Fitting a nanobody to a helical site on a Ryr domain

This site on a ryanodine receptor Ryr domain-containing protein poses a problem of mixed chemistry. Two helical stretches and the loop between them set aromatic and aliphatic side chains among acids, bases and amides, so a binder must cover greasy surface while satisfying the polar groups beside it.

The target sequence: MKSSPRKIARTAHDAIRRFNLILGDTDTLWKEEPEKVKRVWTKHVTYIIDHPDSDARTVHELWRNYKEGEGWIFGEDKSRDEKTHPCLTSYDELHEIEKMKYYIFIETVLEQSK

The starting nanobody: QVQLQESGGGLVQAGGSLRLSCAASGRTPSVLVRGWFRQAPGKEREFVAAVQVVYGNTYYADSVKGRFTISRDNAKNTVFLQMNSLKPEDTAVYYCAGRQPLKGYNNPEGYAYWGKGTQVTVSS

Folding the sequences together gives this model.
């Protein structure tokens, strides 16, 4: 039996969180994430399983689509009150460390869906 | 490479309804927003409706809000435009289109993929 997309999303979320801890950033634990966020991670996992040739650019655009649909815009500082995020740019403008997070996400999903 | 194909156009009396379909084929990961535009003779192509393929948010031009509904069937890579309460001014060639980013969904210049169009004619 394959791991469910939701279980895969938890595994991918934890991988990204551990990567961010190495970089000195503290992230929300999966169990503390709002259900809406868990569903978004699960939708991204399902998308990658259904389109296994997806690359980091595509995954970035999925995230950007979500944020823009929720009313978020580019801003140099992340702010929930103003709905701004510094990564709401084209993929090519992302810092390489942010691109690495997409590589980790994709590899985790594909490995766990075996 | 994404290919888009519209169907469902035709002639209908004012007050009637039509349902347009747009099937997508090819490497669809490059299309995350699907839109409908229309062009009447002598006019610029104008925005009608858009939908996010994954998240489902929908957007409408003011002129069609409440009368038209965009929807999608992701399993078939197909979007639909249900057009109710049709008026003669809705007469146009209707085009489906695809893009990746959501921002700018109402600007035809930002769409990378276009269908060939389907004629909708609304008689008085």
């Amino acid at each position: 039996m394959k791991s469910s997309p939701r279980k895969i999303a938890r595994t991918a979320h934890d991988a990204i969180r551990r990567f961010n801890l190495i970089l000195g950033d503290t992230d929300t634990l999966w169990k503390e994430e709002p259900e809406k966020v868990k569903r978004v991670w699960t939708k991204h996992v399902t998308y990658i399983i259904d389109h296994p040739d997806s690359d980091a650019r595509t995954v970035h655009e999925l995230w950007r689509n979500y944020k823009e649909g929720e009313g978020w815009i580019f801003g140099e500082d992340k702010s929930r009150d103003e709905k701004t995020h510094p990564c709401l740019t084209s993929y090519d403008e992302l810092h390489e460390i942010e691109k690495m997070k997409y590589y980790i996400f994709i590899e985790t999903v594909l490995e766990q869906s075996k | 490479q994404v290919q888009l194909q519209e169907s469902g156009g035709g002639l209908v009396q004012a007050g009637g309804s039509l349902r347009l379909s747009c099937a997508a084929s090819g490497r669809t990961p490059s299309v995350l927003v699907r839109g409908w535009f229309r062009q009447a003779p002598g006019k610029e192509r104008e925005f009608v409706a858009a939908v996010q393929v994954v998240y489902g948010n929908t957007y409408y031009a003011d002129s069609v809000k409440g009368r038209f509904t965009i929807s999608r069937d992701n399993a078939k890579n197909t979007v639909f435009l249900q057009m109710n309460s049709l008026k003669p001014e809705d007469t146009a060639v209707y085009y489906c289109a695809g893009r990746q980013p959501l921002k700018g969904y109402n600007n035809p210049e930002g769409y990378a993929y276009w269908g060939k169009g389907t004629q909708v004619t609304v008689s008085s």

Numbering runs sequentially along each chain, with no antibody scheme. All structures and binding changes here are computed, not measured, and reflect how a model rates each variant's interface. Each variant is compared with the parent, the best design so far. Replacements are always in the nanobody.

The first variant is L32F+Y59W+L102S. Nanobody Leu32, in CDR1, lies against target Tyr47, Glu61, Leu62 and Asn65. Tyr59 grazes target Gly69, and Leu102, in CDR3, meets target Glu68 through packing and a backbone hydrogen bond. The predicted loss is large, with no reliable docking. Phenylalanine may crowd the leucine's niche, but any of the three could be responsible.

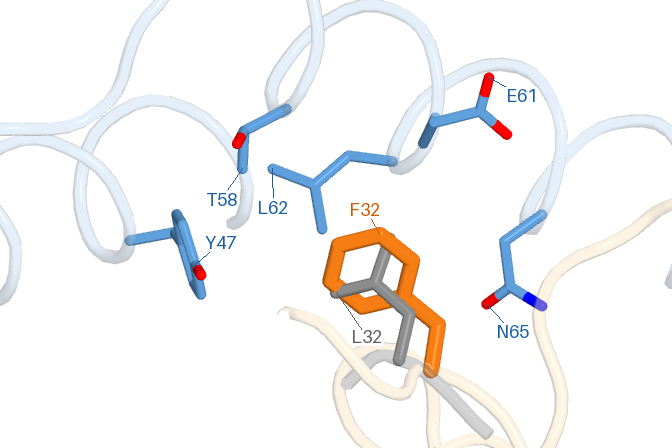
L32F among target Tyr47, Glu61, Leu62 and Asn65, with the old side chain gray, the new one orange and target residues blue. Here and below, any dashes link polar atoms that lie close in one sampled model; a bond that most other predictions lack is treated as absent in the text.

P29S+P101E replaces two prolines, one resting on target His51, the other skimming Glu61, Asn65 and Glu68. It scores level with the parent, which stays. Ser29 adds hydrogen bonds to target Asp53 and Tyr47, and Glu101 forms a salt bridge with target Arg64. Its closeness to acidic Glu61, and contacts lost by nanobody Leu32 and Tyr55, may offset these additions.

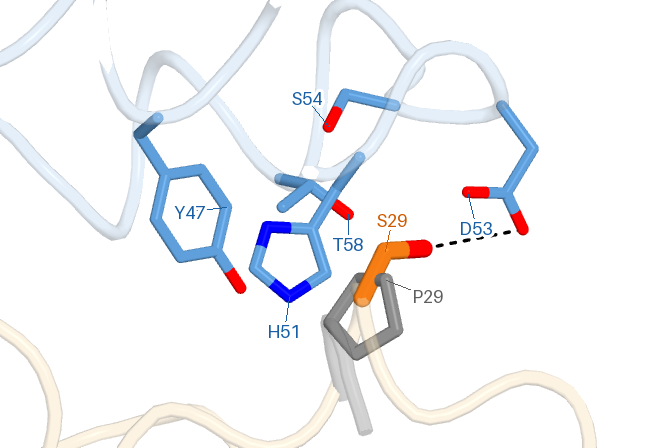
P29S beside target Tyr47, His51 and Asp53.

P29S+Q100K again changes the proline on His51, along with Gln100, which lies on target Glu61 and hydrogen-bonds through its backbone to Asn65. The modelled interface deteriorates sharply. No dependable pose remains to show why.

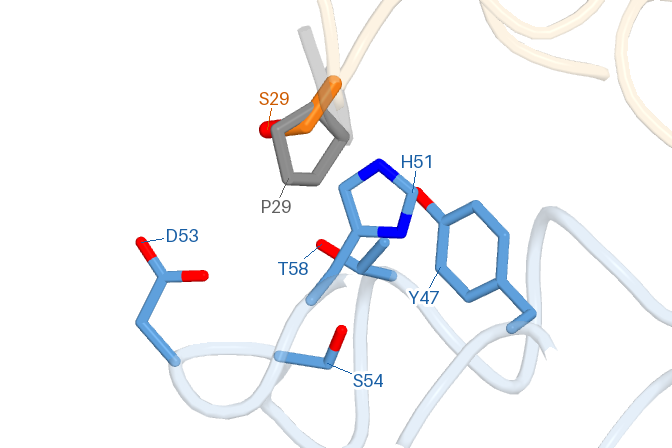
P29S with target His51, Asp53 and Thr58.

P29S+Q100R alters the same two contacts, with arginine at 100. This is predicted to impair binding. Ser29 makes its hydrogen bonds, but Arg100 presses against target Arg57, suggesting charge repulsion, and nanobody Leu102 loses its bond to Glu68.

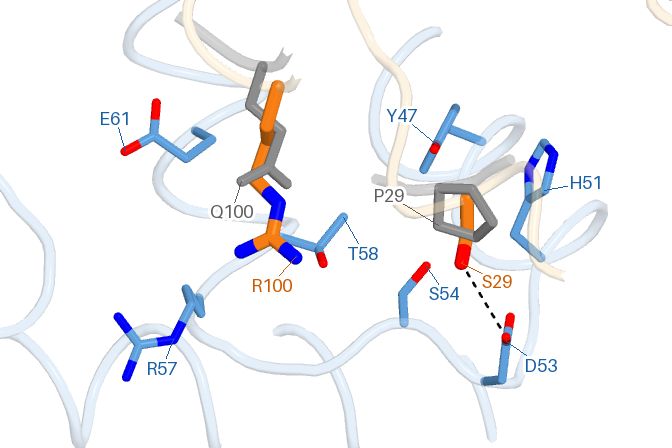
P29S and Q100R near target His51, Asp53, Arg57 and Glu61.

L32F+Y55P+N57S changes the leucine on target Tyr47 and Leu62, an asparagine brushing Gly69, and CDR2's Tyr55. That tyrosine touches target Lys43, His44, Leu62, Asn65 and Tyr66, hydrogen-bonding to His44 and the Leu62 backbone. The variant scores far below the parent and finds no settled placement. Proline could hardly fill the ring's space, though its effect is not isolated.

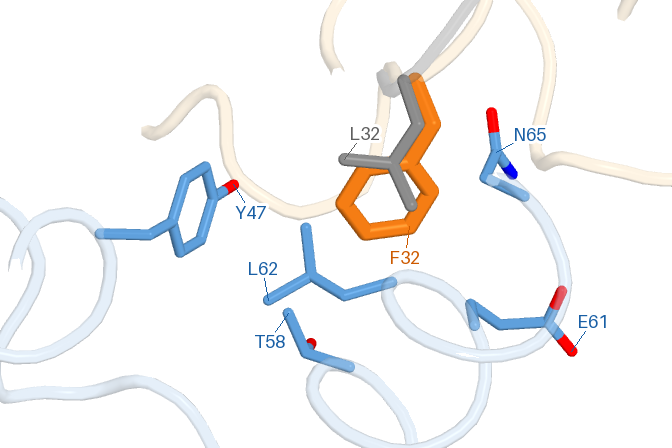
L32F laid onto the parent's pose, with target Tyr47, Glu61 and Leu62.

In T28S+Y55R+N57L, the same well-packed tyrosine changes with two peripheral residues, Thr28 near target Tyr47 and His51, and Asn57 near Gly69. The predicted effect is strongly negative, and the docking is uncertain. Arginine may be a poor match for a pocket lined by Leu62 and bordered by Lys43.

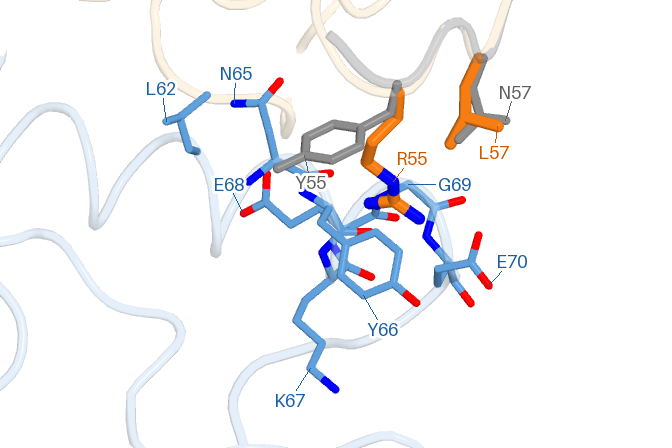
Y55R and N57L laid onto the parent's pose, near target Leu62, Tyr66 and Gly69.

Y55R+Y59I pairs that pocket replacement with one at the tyrosine grazing target Gly69. Again there is a large predicted loss and no trustworthy pose. Suspicion falls on the shared Arg55.

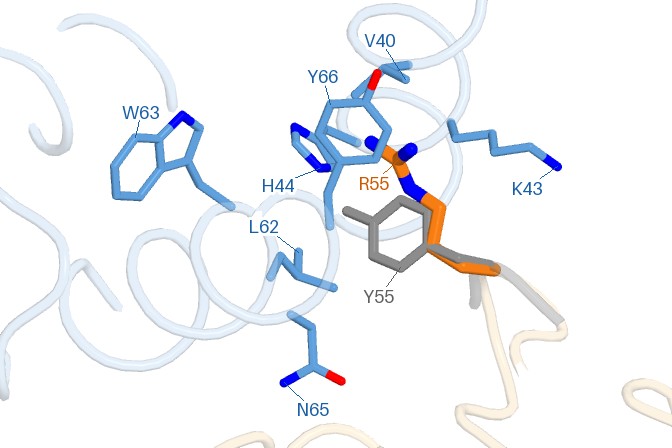
Y55R laid onto the parent's pose, among target Lys43, His44, Leu62 and Tyr66.

Y59L+L102T changes the light contact with target Gly69 and the leucine on Glu68. It is predicted to impair binding severely, leaving the placement unresolved. Threonine's shorter reach may matter, but Leu59 could also contribute.

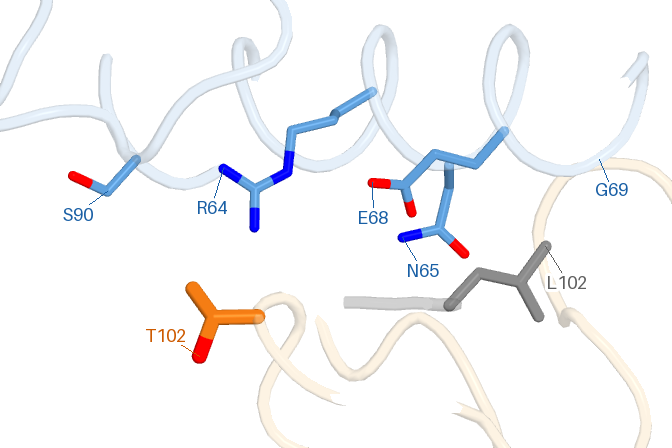
L102T laid onto the parent's pose, beside target Asn65 and Glu68.

P29K+L32M replaces CDR1's contacts with target His51 and the Tyr47–Leu62 patch. This scores far below the parent, without a credible complex. Two flexible side chains may define the loop's fit less well than proline and leucine.

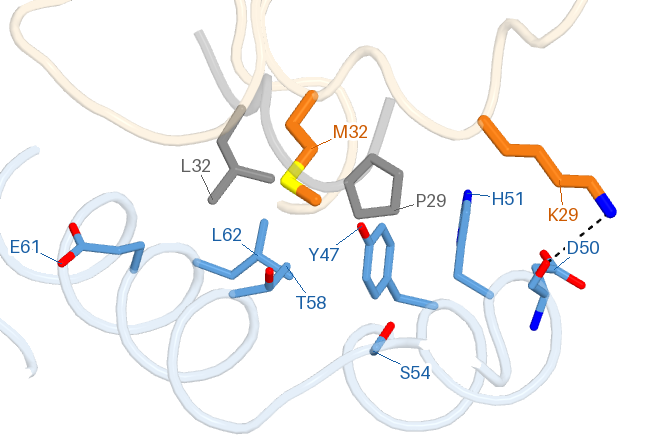
P29K and L32M near target Tyr47, His51 and Leu62.

L32Y+Y55R changes two residues that both lean on target Leu62 and Asn65. The modelled interface deteriorates badly, and no pose is convincing. Extra bulk at 32, charge at 55, or both may disturb this shared packing.

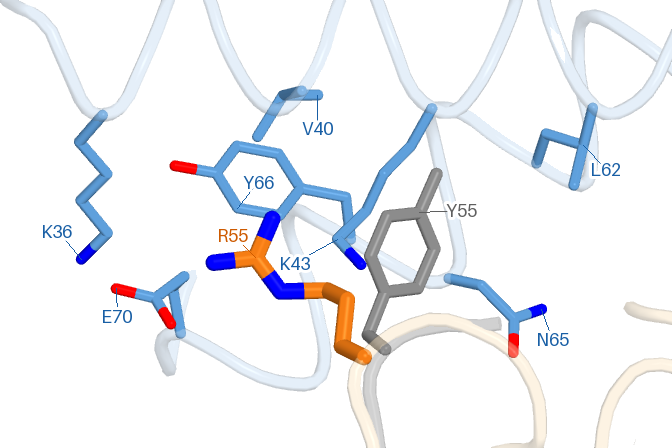
Y55R laid onto the parent's pose, with target Lys43, Leu62 and Tyr66.

L32I+P101L+L102F keeps three positions hydrophobic: the leucines on target Tyr47 and Glu68, and the proline skimming Glu61. The predicted loss is large, with the binding mode undetermined. Shape probably matters as well as hydrophobicity.

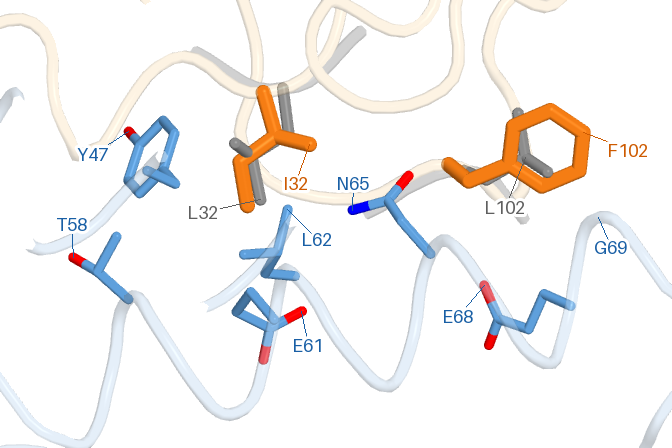
L32I and L102F with target Tyr47, Leu62, Asn65 and Glu68.

Y55W+Q100K replaces the pocket tyrosine and the glutamine on target Glu61. It is predicted to improve binding and becomes the parent. Trp55 gives up the His44 hydrogen bond but keeps the one to Leu62 and extends its packing to target Val40. Lys100 adds a hydrogen bond to target Thr58, while Leu102 trades its Glu68 bond for packing on Asn65. The larger ring plausibly fills the pocket better. Lys100 fared badly alongside Ser29, so its value may depend on context.

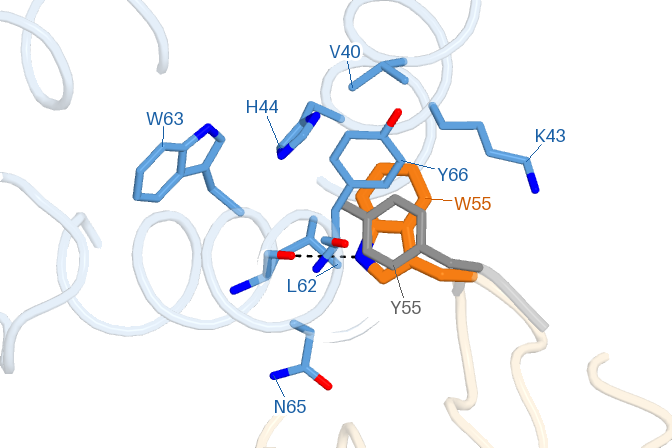
Y55W among target Val40, Lys43, His44, Leu62 and Tyr66.

V33I+P101E changes two residues at the fringe of target Asn65, the proline also skimming Glu61. A predicted gain follows, and both are carried forward. Ile33 remains marginal, and Glu101 lies against Glu61 despite their like charges. Nanobody Gln52 and Leu102 gain contacts with Asn65, while Leu32 and Lys103 each lose a contact. The loops may settle better, but the contacts offer no clear explanation.

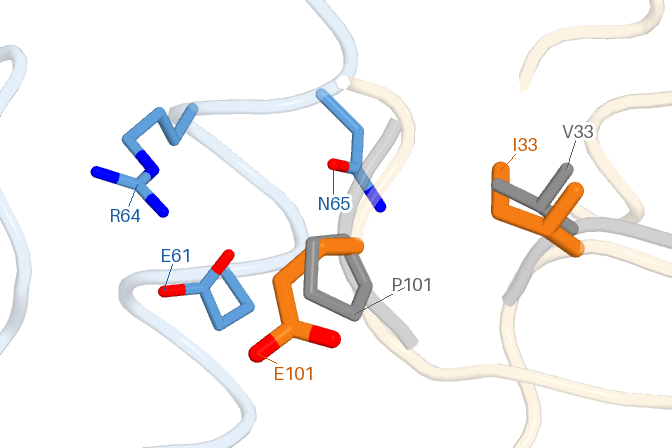
V33I and P101E near target Glu61, Arg64 and Asn65.

P29S+R34M replaces the proline, which now hydrogen-bonds through its backbone to target Tyr47 as well as touching His51, and an arginine with no lasting target contact. The predicted effect is strongly negative, with no secure docking. Since Ser29 was tolerated once before, Arg34 may support the nanobody's own loops.

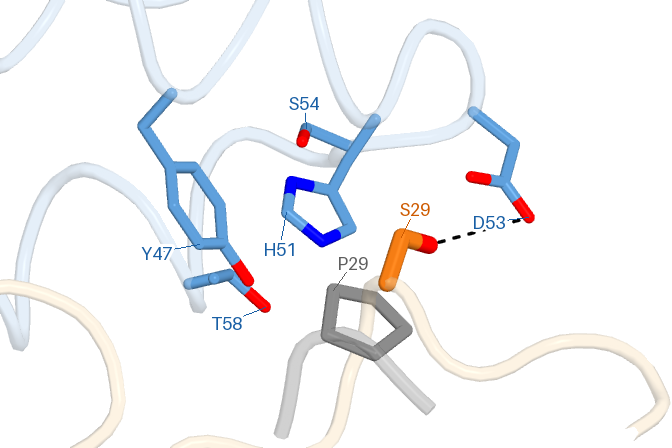
P29S next to target Tyr47, His51 and Asp53.

P29S+S30G+N107R changes the proline on His51 and Tyr47 with two residues lacking steady target contacts. It scores above the parent and succeeds it. Ser29 hydrogen-bonds to target Asp53, the Gly30 backbone takes over the Tyr47 bond, and Arg107 still has no steady partner. Glycine's flexibility may let the loop make both bonds comfortably, though the credit cannot be divided.

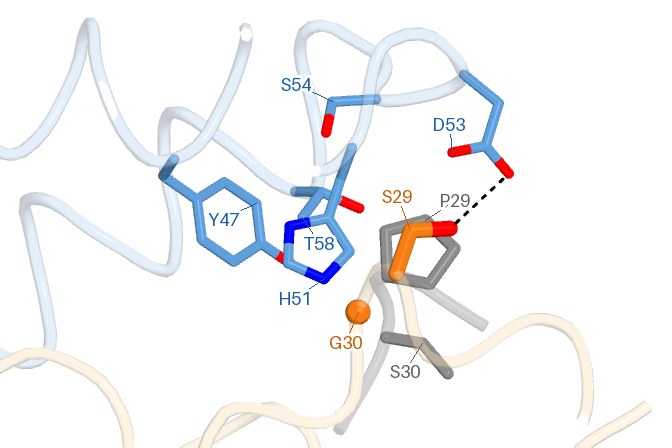
P29S and S30G beside target Tyr47, His51 and Asp53.

N57Q+E101H replaces the asparagine brushing target Gly69 and the glutamate against Glu61. The modelled interface deteriorates. Yet Gln57 hydrogen-bonds to the Gly69 backbone, and His101 to target Arg64 and Glu68. Meanwhile Trp55 loses its packing on Asn65, and the Tyr47 bond shifts to Ser29. New bonds at the exposed rim may not repay a disturbed center.

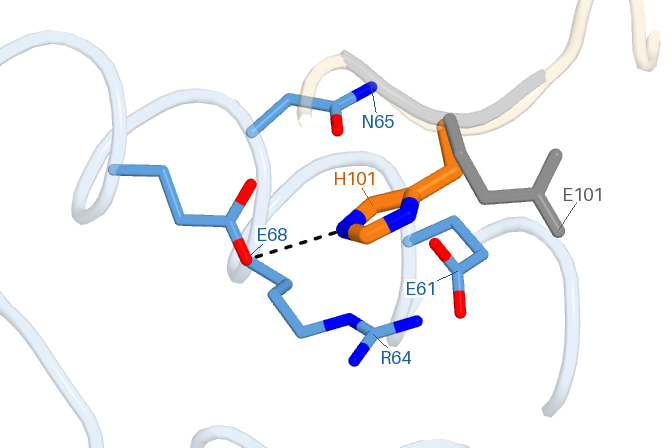
E101H among target Glu61, Arg64 and Glu68.

I33E+K100Y+E101T changes the isoleucine near target Asn65, the lysine engaging Thr58, Glu61 and Asn65, and the glutamate on Glu61. The predicted loss is large. Glu33 bonds to Asn65, but Tyr100 retains only the Thr58 bond and Thr101 hardly reaches Glu61. Leu102 lets go of Asn65, and Ser29 of Asp53. CDR3's loosened hold on the helix is the likely cause.

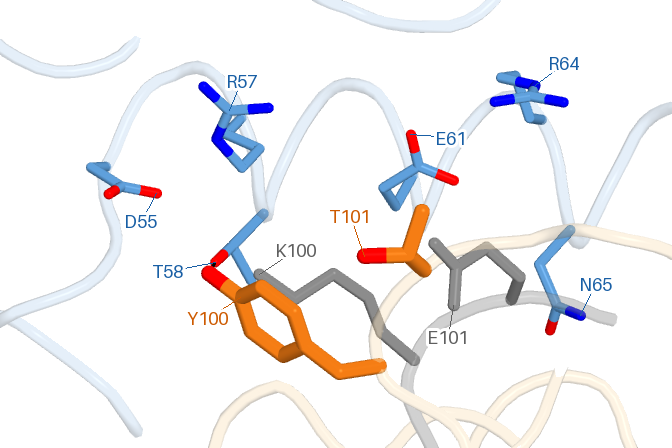
K100Y and E101T near target Thr58, Glu61 and Asn65.

K100Q+L102S+K103P replaces that same lysine, the leucine on target Asn65 and Glu68, and a lysine grazing Glu68. It scores far below the parent. Ser102 hydrogen-bonds to Asn65 and Glu68, and Pro103 rests on Arg64 and Glu68. However, Gln100 lacks the backbone bond to Asn65, the leucine's packing is gone, and Trp55 slips off Val40. The added polar contacts apparently cannot compensate.

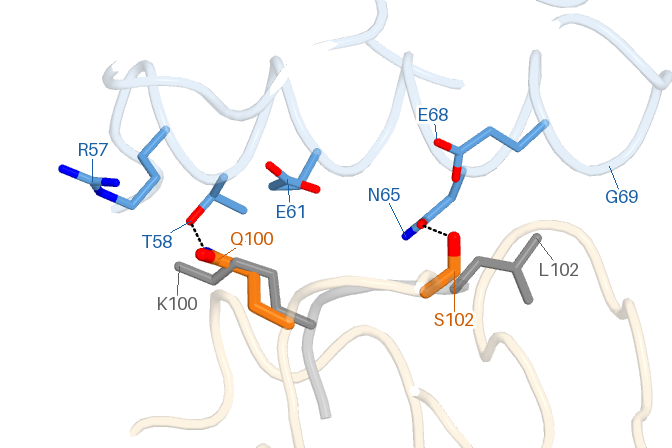
K100Q and L102S with target Thr58, Glu61, Asn65 and Glu68.

The best design is therefore P29S+S30G+V33I+Y55W+Q100K+P101E+N107R, which scores far above the start and has a confidently modelled interface.

Its sequence: QVQLQESGGGLVQAGGSLRLSCAASGRTSGVLIRGWFRQAPGKEREFVAAVQVVWGNTYYADSVKGRFTISRDNAKNTVFLQMNSLKPEDTAVYYCAGRKELKGYNRPEGYAYWGKGTQVTVSS

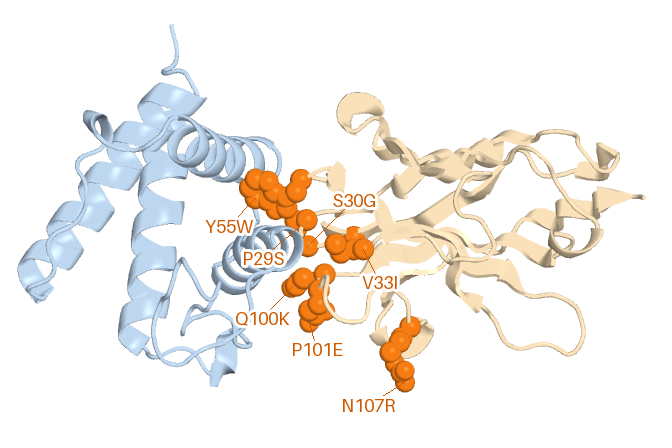
The final complex, with the target pale blue, the nanobody pale orange and side chains that differ from the start as orange spheres.

The predictions favor a hydrophobic center around target Leu62. Nanobody position 55 is best served by a large aromatic, with tryptophan reaching from Val40 to Tyr66, while Leu32 and Val54 cover Tyr47 and Leu62. In CDR3 they favor Lys100 alongside Trp55, a tolerated Glu101, and Leu102, with the backbones at 100 and 102 bonding to target Asn65, which Gln52 also holds. In CDR1, Arg27 and Ser29 engage target Asp53, and Gly30 bonds to Tyr47.

The predictions disfavor variants that replace Leu32 or Arg34, put arginine or proline at 55, shrink Leu102, or bring an arginine against target Arg57. Every replacement came with others, so these warnings are inferences, but together they favor preserving central packing and backbone bonds over adding hydrogen bonds at the rim.